Editing a minibinder against S-adenosyl-L-homocysteine hydrolase

The target is S-adenosyl-L-homocysteine hydrolase from Erythrobacteraceae, or possibly one domain of it: MKYLKNFALAASAAALLCVPTTASAGTGDEQIRKLDIMLMVTSLRCRMGSDDFQHHYRKFSANHLSTLNGAARRMEQGMVKRHGSKGAKRKLDQISVGMANQYGQGHPWLGCAELKEITSDLAGSKDPAVLAQAADELLGPRPRSGGRYARR

The starting binder is a three-helix protein of 63 residues: MDLIIYFFKKRDSSFRKVFYKVLKNMLKEAEKENKSGDSSFSEEEIEELKEILKEIEEFLKKQ

This is the structural model for those sequences.
């Protein structure tokens, strides 16, 4: 069994922690950050199989570097007024860890071959609007139809 | 490999910390899977991951 999905470990039964977090739509910067972290995590997960796409992720990171680092910087800066400089940095760390944890067992409906193609396409574009579209389609539930990246 | 470390250094500090934590979790899961006999990682891949983590730990110590 080569591309086994690991068991999603029984997460803690902390259902009582589900006060509905304010369902504020994430900012564009948060969505860009989450896309970036999802691609990073999945590229590392897929590294050990036949659909390694780390070179595409590195190209994506290089071609969008200012956009990716800029999103993180703006997220941090947006929290300084409430939390101070050190507090904002800790919040960015906490948020980013939470994003990574969401994808620690892989993407919920995309496999490594699909993520390889998507990451190659994103790496080839220098248009930041493509990142926002990708984030909207890839970070939520599987689209029913019409999505660029979910054409099946 | 060195290309992983090269791109890592260009990213914001919070990304670098998250990247490190992701790799540590992967190593823990890989070792756990080896014991259950259902591993997607070879022993060589696990050793490579350990070496990468060591380099990252040394870089992060400077911060």
């Amino acid at each position: 069994m080569k591309y086994l999905k690991n068991f999603a470990l029984a997460a803690s039964a902390a259902a009582l922690l589900c006060v509905p977090t304010t369902a504020s739509a994430g900012t564009g910067d948060e969505q860009i950050r989450k896309l970036d972290i999802m691609l990073m995590v999945t590229s590392l997960r897929c590294r050990m199989g036949s659909d390694d796409f780390q070179h595409h992720y590195r190209k994506f990171s290089a071609n969008h570097l200012s956009t990716l680092n800029g999103a993180a910087r703006r997220m941090e800066q947006g929290m300084v007024k409430r939390h101070g400089s050190k507090g904002a940095k800790r919040k960015l760390d906490q948020i980013s860890v939470g994003m990574a944890n969401q994808y620690g067992q892989g993407h919920p409906w995309l496999g490594c071959a699909e993520l390889k193609e998507i990451t190659s396409d994103l790496a080839g574009s220098k248009d930041p609007a493509v990142l926002a579209q990708a984030a909207d389609e890839l970070l939520g539930p599987r689209p029913r139809s019409g999505g660029r990246y979910a054409r099946r | 490999m060195d290309l992983i470390i090269y791109f890592f250094k260009k990213r914001d500090s919070s990304f670098r910390k998250v990247f490190y934590k992701v790799l540590k979790n992967m190593l823990k899961e890989a070792e756990k899977e080896n014991k259950s006999g259902d591993s997607s990682f070879s022993e060589e891949e696990i050793e490579e991951l350990k070496e990468i983590l060591k380099e990252i730990e040394e870089f992060l110590k400077k911060q």

The site is mostly helical. On the target, Met40, Val41, Leu44 and Met48 form a hydrophobic strip, much of it covered by the binder's second helix, while Tyr57, Arg58 and Leu65 meet the first helix. The loop joining those helices sits among the target's polar Arg33, Asp36 and Asn69. At the other end, the target's Arg45 and Arg47 pair with binder glutamates.

All structures and outcomes here come from comparing computer predictions of the complex, and none is measured. Each design is made from the incumbent, the best binder so far, which at first is the starting sequence.

Once R11M and E33L are made, the binder is predicted to grip the target more loosely than the incumbent does. Arg11, in the binder's first loop, forms a salt bridge with the target's Asp36, hydrogen bonds to Tyr57 and Asn69, and rests against Leu68. Methionine keeps none of this, and the binder shifts. Its new Leu33, on helix 2, reaches the target's Gln105. Losing the arginine's polar network is the likelier cause, though the edits are not separated.

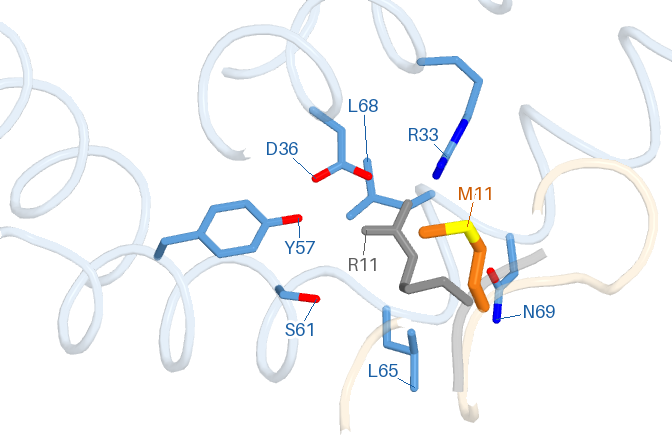
R11M, with the old side chain in gray, the new one in orange and target residues, including Asp36, Tyr57 and Asn69, in blue. Only one of the repeated predictions is pictured each time, with dashes for its possible hydrogen bonds; only those that persist from model to model count as bonds in the text.

If K32I and I52H are engineered into this binder, the target is expected to find it much the same partner. The binder's position 32, on helix 2, has no lasting contact either way, and its Ile52, on helix 3, only grazes the target's Arg47, so there seems little to lose.

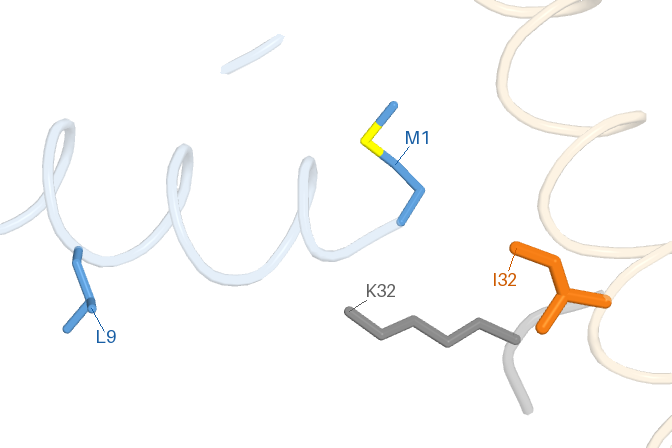
K32I, shown with the target's Met1 and Leu9.

The L3Q, F15K and F41W variant loses a great deal of predicted affinity, and the model can no longer place it reliably. In the incumbent, Leu3 on helix 1 meets the target's Arg58, Phe15 on helix 2 meets its Met40 and Tyr57, and Phe41 in the second loop meets its Met48. A charge in Phe15's greasy seat is a plausible culprit, but there is no trustworthy structure to check.

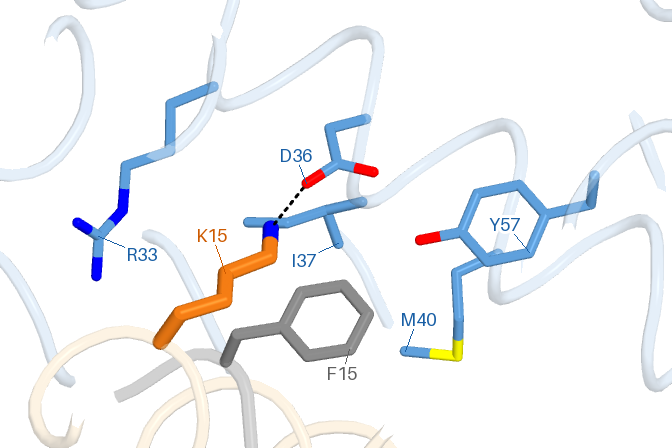
F15K, with the target's Arg33, Asp36, Met40 and Tyr57.

If V22W, E29Q and E48L are introduced, modelled binding weakens. On binder helix 2, Val22 fits against the target's Met40 and Val41. The much larger tryptophan leaves Met40 and reaches the target's Ala100, Asn101 and Gly104, and the binder shifts. The other edits remove the salt bridges from the binder's Glu29 (helix 2) and Glu48 (helix 3) to the target's Arg45 and Arg47. Both bulk and lost charge may contribute.

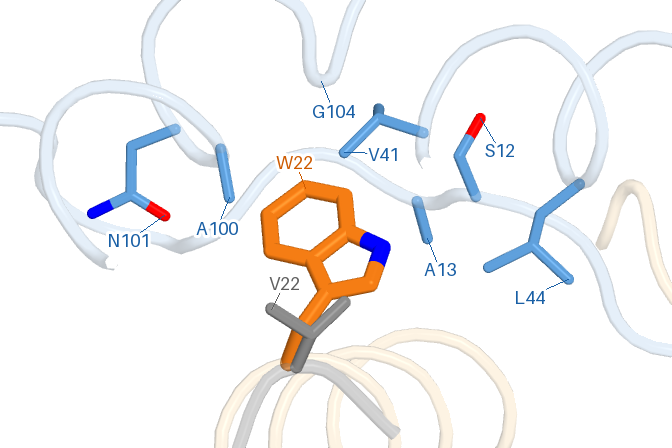
V22W, with the old binder laid onto the new pose, beside the target's Val41, Ala100, Asn101 and Gly104.

From what the model says, F7K with V22M likely diminishes binding. Phe7 on binder helix 1 lies against the target's Tyr57 and Arg58, whereas lysine touches Ala62 instead. The binder's Met22 keeps valine's partners and adds the target's Leu44. That points toward the lysine, a poor electrostatic match for a neighbouring arginine.

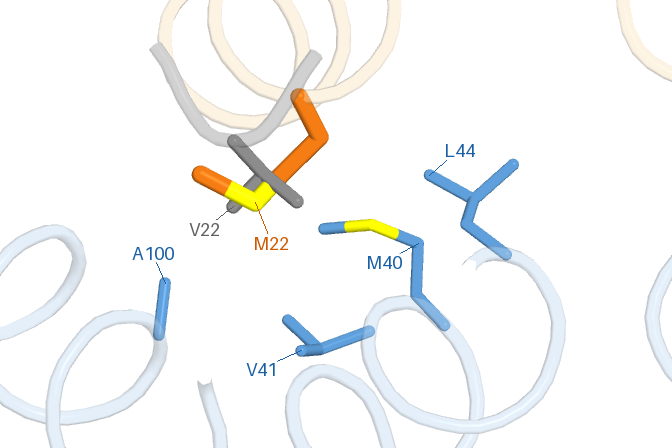
V22M, with the target's Met40, Val41, Leu44 and Ala100.

Carrying F15G and I52M, the binder is predicted to bind less well than the incumbent. Glycine makes a backbone hydrogen bond to the target's Arg33 but has no side chain to cover Met40 and Tyr57, and it tends to loosen helices. The binder shifts, and its Lys10 and Arg11 lose their hydrogen bonds to the target's Asn69. Its Met52 only brushes the target's Leu44, so the missing ring probably matters more.

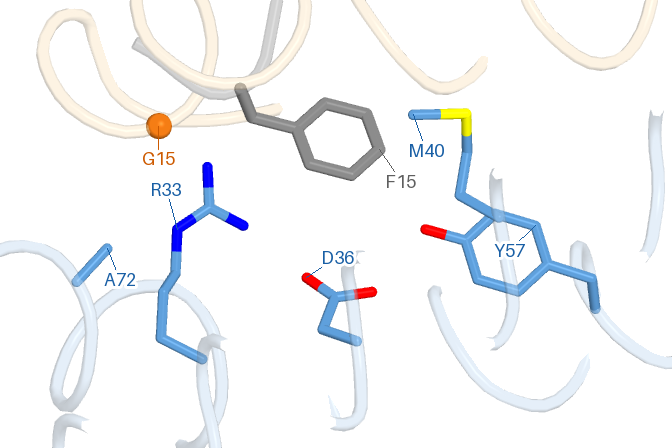
F15G, with the target's Arg33, Met40 and Tyr57.

Once F19I and E33L are made, the binder is expected to hold the target more loosely. Phe19 on binder helix 2 spans the target's Met40 and Leu44, but isoleucine reaches only Met40. The binder's Leu33 makes no stable contact. Thinner coverage of the hydrophobic strip may outweigh the packing gained elsewhere.

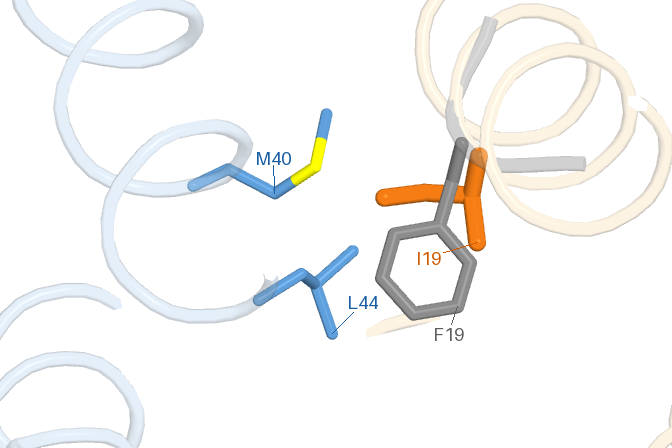
F19I, with the target's Met40 and Leu44.

If E29K and D38A are engineered in, the model makes the binder a looser partner. Its Glu29 forms a salt bridge with the target's Arg45 and a hydrogen bond with Gln105, and lysine loses these while bringing the same charge as the arginine. Binder position 38, in the second loop, stays out of contact, so the charge reversal is the natural suspect.

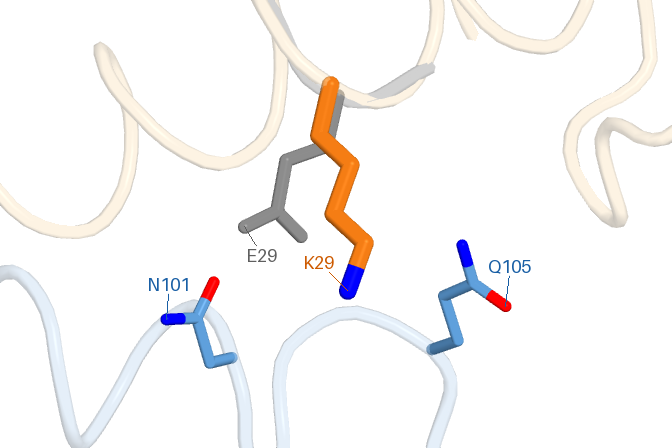
E29K, with the old binder laid onto the new pose, near the target's Asn101 and Gln105.

The F15E, K32Y and D38V variant suffers a large loss of computed affinity and has no dependable placement on the target. Of the binder residues replaced, only Phe15 has steady contacts in the incumbent. A carboxylate there would plausibly be costly to bury against the target's Met40, with the acidic Asp36 nearby.

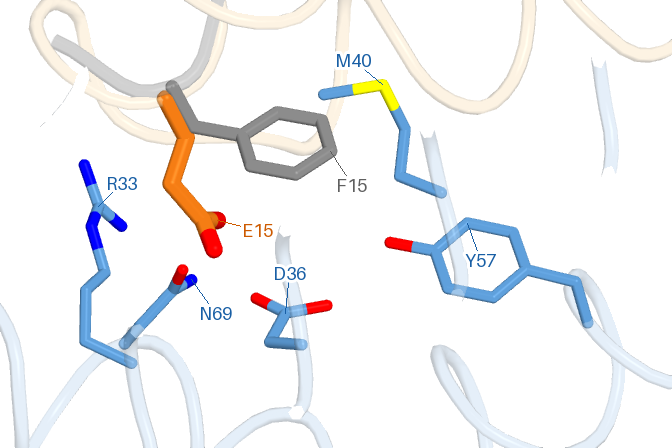
F15E, laid onto the earlier design's pose, with the target's Asp36, Met40 and Tyr57.

If D38L and E48L are introduced, predicted binding stays about the same. Binder position 38 still has no steady partner, and Leu48 gives up the salt bridge to the target's Arg47. That bridge appears dispensable, which suggests that the earlier loss involving E48L owes more to V22W or E29Q.

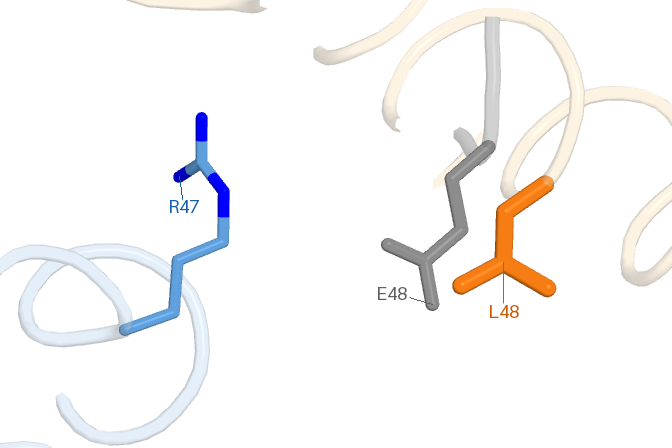
E48L, with the target's Arg47.

According to the model, the combination of S14D, F19M and F41R likely diminishes binding. Early in binder helix 2, Ser14 hydrogen bonds to the target's Arg33 and Asp93. Aspartate instead forms a salt bridge with Arg33 and bonds to the target's Ser96, while the binder's Lys17 loses its bridge to Asp93. The binder's Met19 misses the target's Leu44, and its Arg41 leaves the target's Met48. The new charge pair apparently cannot pay for these losses.

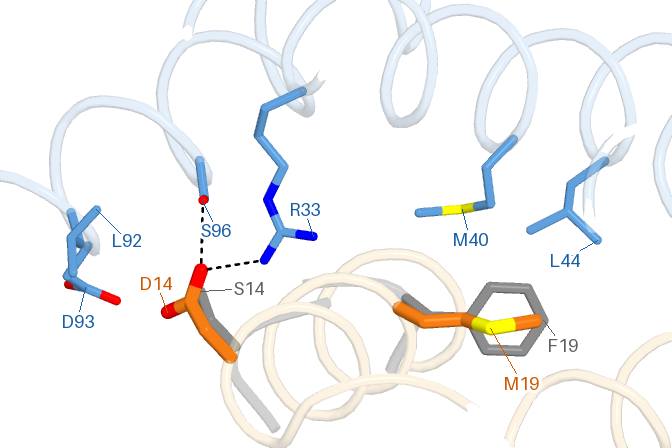
S14D and F19M, with the target's Arg33, Met40, Leu44, Asp93 and Ser96.

Carrying E29Y and K32R, the binder is severely impaired in predicted binding, and its position on the target becomes uncertain. Tyrosine cannot replace the salt bridge from the binder's Glu29 to the target's Arg45. This fits the other losses involving position 29, though the known contacts do not explain why this one is so large.

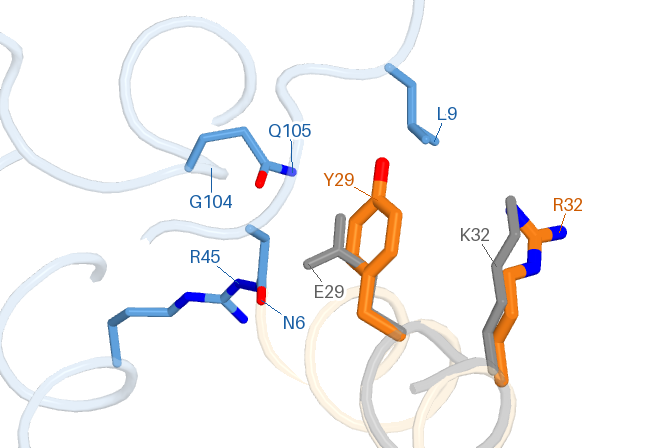
E29Y and K32R, laid onto the earlier design's pose, with the target's Arg45, Gly104 and Gln105.

Once F7I and F15M are made, the binder is predicted to grip about as tightly as the incumbent does. Its Ile7 only skims the target's Tyr57, and its Met15 settles on the target's Ile37 in place of Met40 and Tyr57. Helix 1 seems to compensate, with Leu3 reaching the target's Tyr57 and Tyr6 engaging the target's Arg58 and Ser61. Position 15 may need hydrophobic bulk more than a ring. The starting binder remains the incumbent.

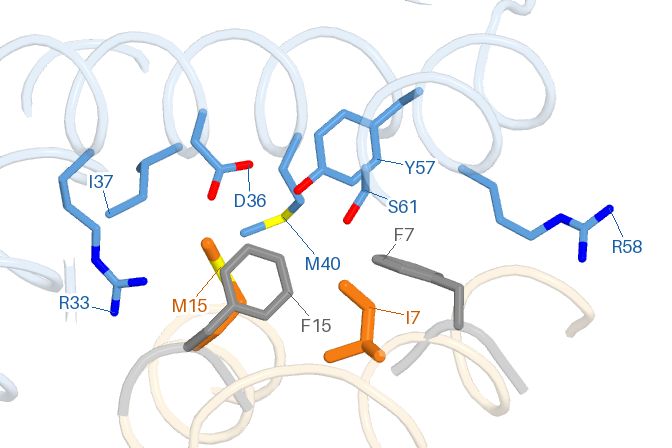
F15M and F7I, with the target's Ile37, Met40, Tyr57 and Arg58.

If K10R and M26Y are engineered into the binder, the target is expected to find it a tighter partner. On binder helix 1, Arg10 does what lysine did, leaning on the target's Leu65 and bonding to Asn69 through its backbone. On helix 2, Tyr26 keeps methionine's contact with the target's Leu44 and adds a hydrogen bond to that residue's backbone. The bond could explain the gain, although neither edit is tested alone. This design becomes the incumbent.

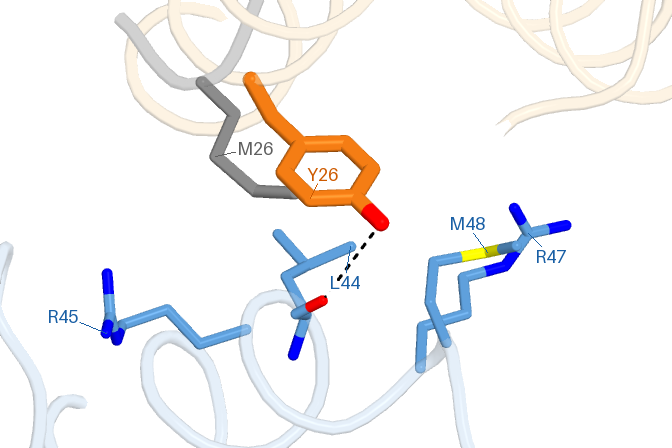
M26Y, with the target's Leu44, Arg45, Arg47 and Met48.

The I5V, Y26V and F41Y variant gains predicted affinity. The binder's Val26 surrenders the new hydrogen bond but stays on the target's Leu44, its Tyr41 keeps a ring against the target's Met48, and position 5 on helix 1 remains out of contact. Meanwhile the binder's Leu3 and Phe19 recover contacts with the target's Arg58 and Leu44 that lapsed in the previous design. The hydrogen bond is evidently not essential, and a smaller residue may let its neighbours settle better. All three edits carry forward.

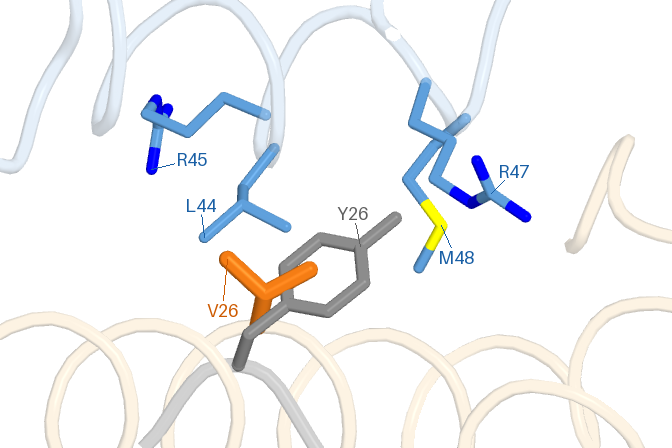
Y26V, with the target's Leu44, Arg45, Arg47 and Met48.

If F7M and E33L are introduced, modelled binding improves. The binder's Met7 touches the target's Tyr57, Arg58 and Ser61, just as phenylalanine does in the incumbent, and binder position 33 has no steady partner before or after. The contacts do not explain the gain. E33L has also appeared in weaker designs, a reminder that a shared outcome says little about one edit. Both edits join the incumbent.

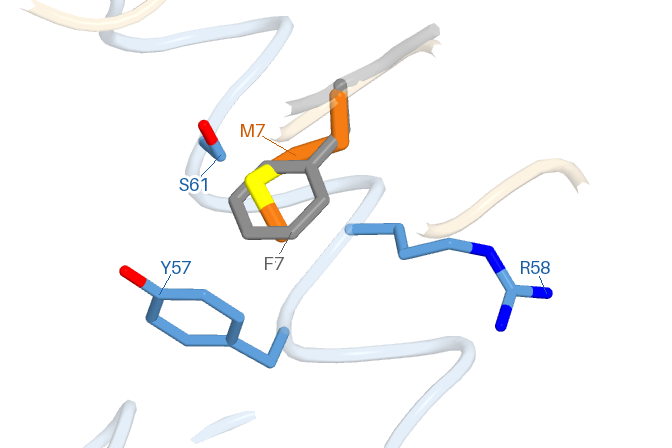
F7M, with the target's Tyr57, Arg58 and Ser61.

From what the model says, R11M with V18L likely diminishes binding sharply, and the binder adopts a different pose. Losing its Arg11 removes the salt bridge to the target's Asp36 and hydrogen bonds to Tyr57, Ser61 and Asn69. On binder helix 2, Val18 lies on the target's Ser96 and Val97, while leucine meets Ile37, Leu92, Ile95 and Ser96. Both designs with R11M fare badly, which implicates the arginine, though the larger leucine may add to the damage.

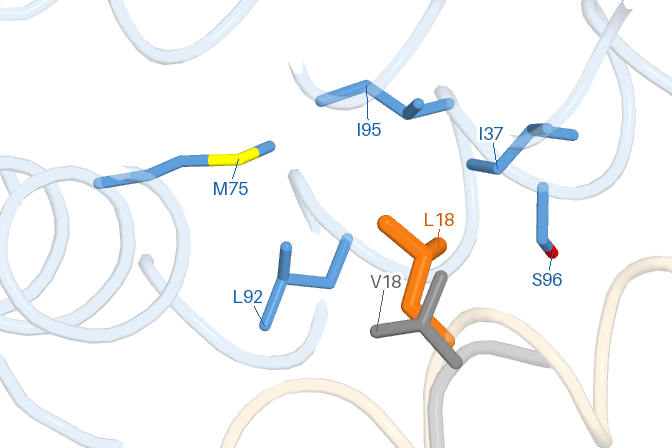
V18L, with the old binder laid onto the new pose, among the target's Ile37, Leu92, Ile95 and Ser96.

Carrying K21E and L23G, both on helix 2, the binder is essentially unchanged in predicted binding. Its Lys21 only grazes the target's Val97, and glutamate has no stable contact. Glycine gives up most of Leu23's contact with the target's Leu44, perhaps tolerably because other binder residues also cover it. Neither edit is kept.

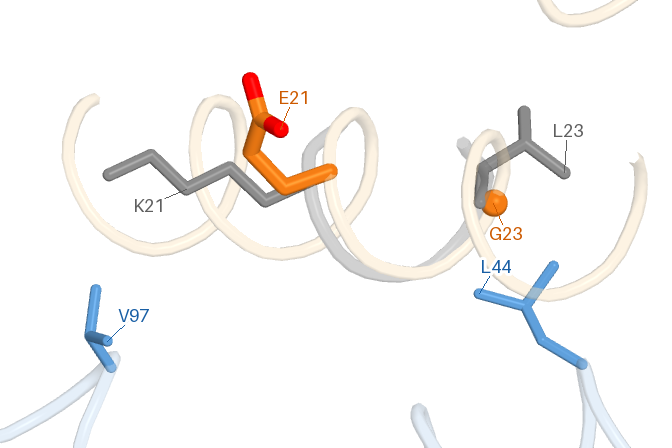
L23G and K21E, with the target's Leu44 and Val97.

Once L3E, R10F and L23P are made, the binder is predicted to grip far more loosely than the incumbent does. Its Glu3 adds a salt bridge to the target's Arg58, and its Phe10 preserves the contacts with the target's Leu65 and Asn69. Proline, however, lands in the middle of helix 2, where it cannot donate a backbone hydrogen bond. The binder's Val26 leaves the target's Leu44, and its Arg11 loses the bond to the target's Tyr57. Since glycine is tolerated at position 23, a distorted helix is a likelier explanation than the missing leucine.

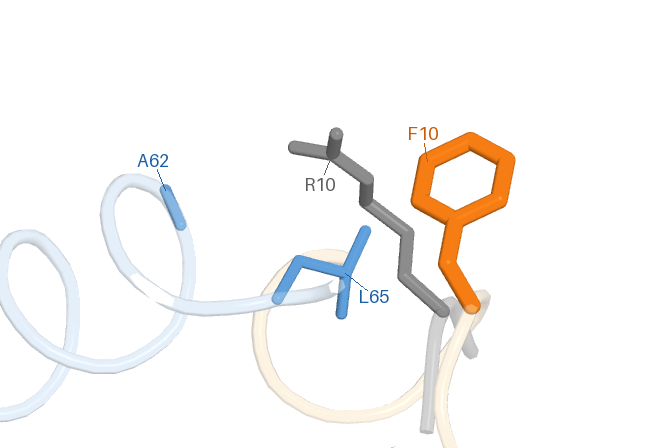
R10F, with the target's Ala62 and Leu65.

The best design overall is the one completed by F7M and E33L. It differs from the start by I5V, F7M, K10R, M26V, E33L and F41Y, and is predicted to bind far better, with a confidently modelled interface.

Its sequence is: MDLIVYMFKRRDSSFRKVFYKVLKNVLKEAEKLNKSGDSSYSEEEIEELKEILKEIEEFLKKQ

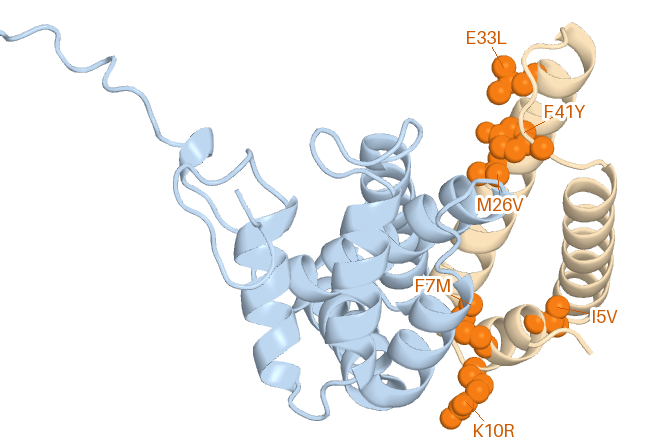
The whole final complex, with the target in pale blue, the binder in pale orange and the side chains that differ from the start as orange spheres.

Against this target, the predictions favor a hydrophobic binder face with polar anchors at either end. One anchor is the binder's Arg11, which pairs with the target's Asp36 and bonds to Tyr57, Ser61 and Asn69. Nearby, the binder's Asp12, Ser14 and Lys17 engage the target's Arg33 and Asp93. The other anchor is the binder's Glu29, opposite the target's Arg45. Between them, the favored binder has large hydrophobic residues at 15 and 19, phenylalanine in the best design, and compact valines at 18, 22 and 26. A nonpolar residue such as methionine at binder position 7 suits the target's Tyr57, and an aromatic ring at binder position 41 covers the target's Met48.

The predictions disfavor replacing the binder's Arg11 or Glu29, putting a charge at 7, 15 or 41, stripping position 15 to glycine, trimming Phe19, enlarging Val18 or Val22, and placing proline in helix 2. They are more forgiving of changes to the binder's Lys21 and Glu48. Because every design combines edits, these preferences are inferences, firmest where different designs point the same way.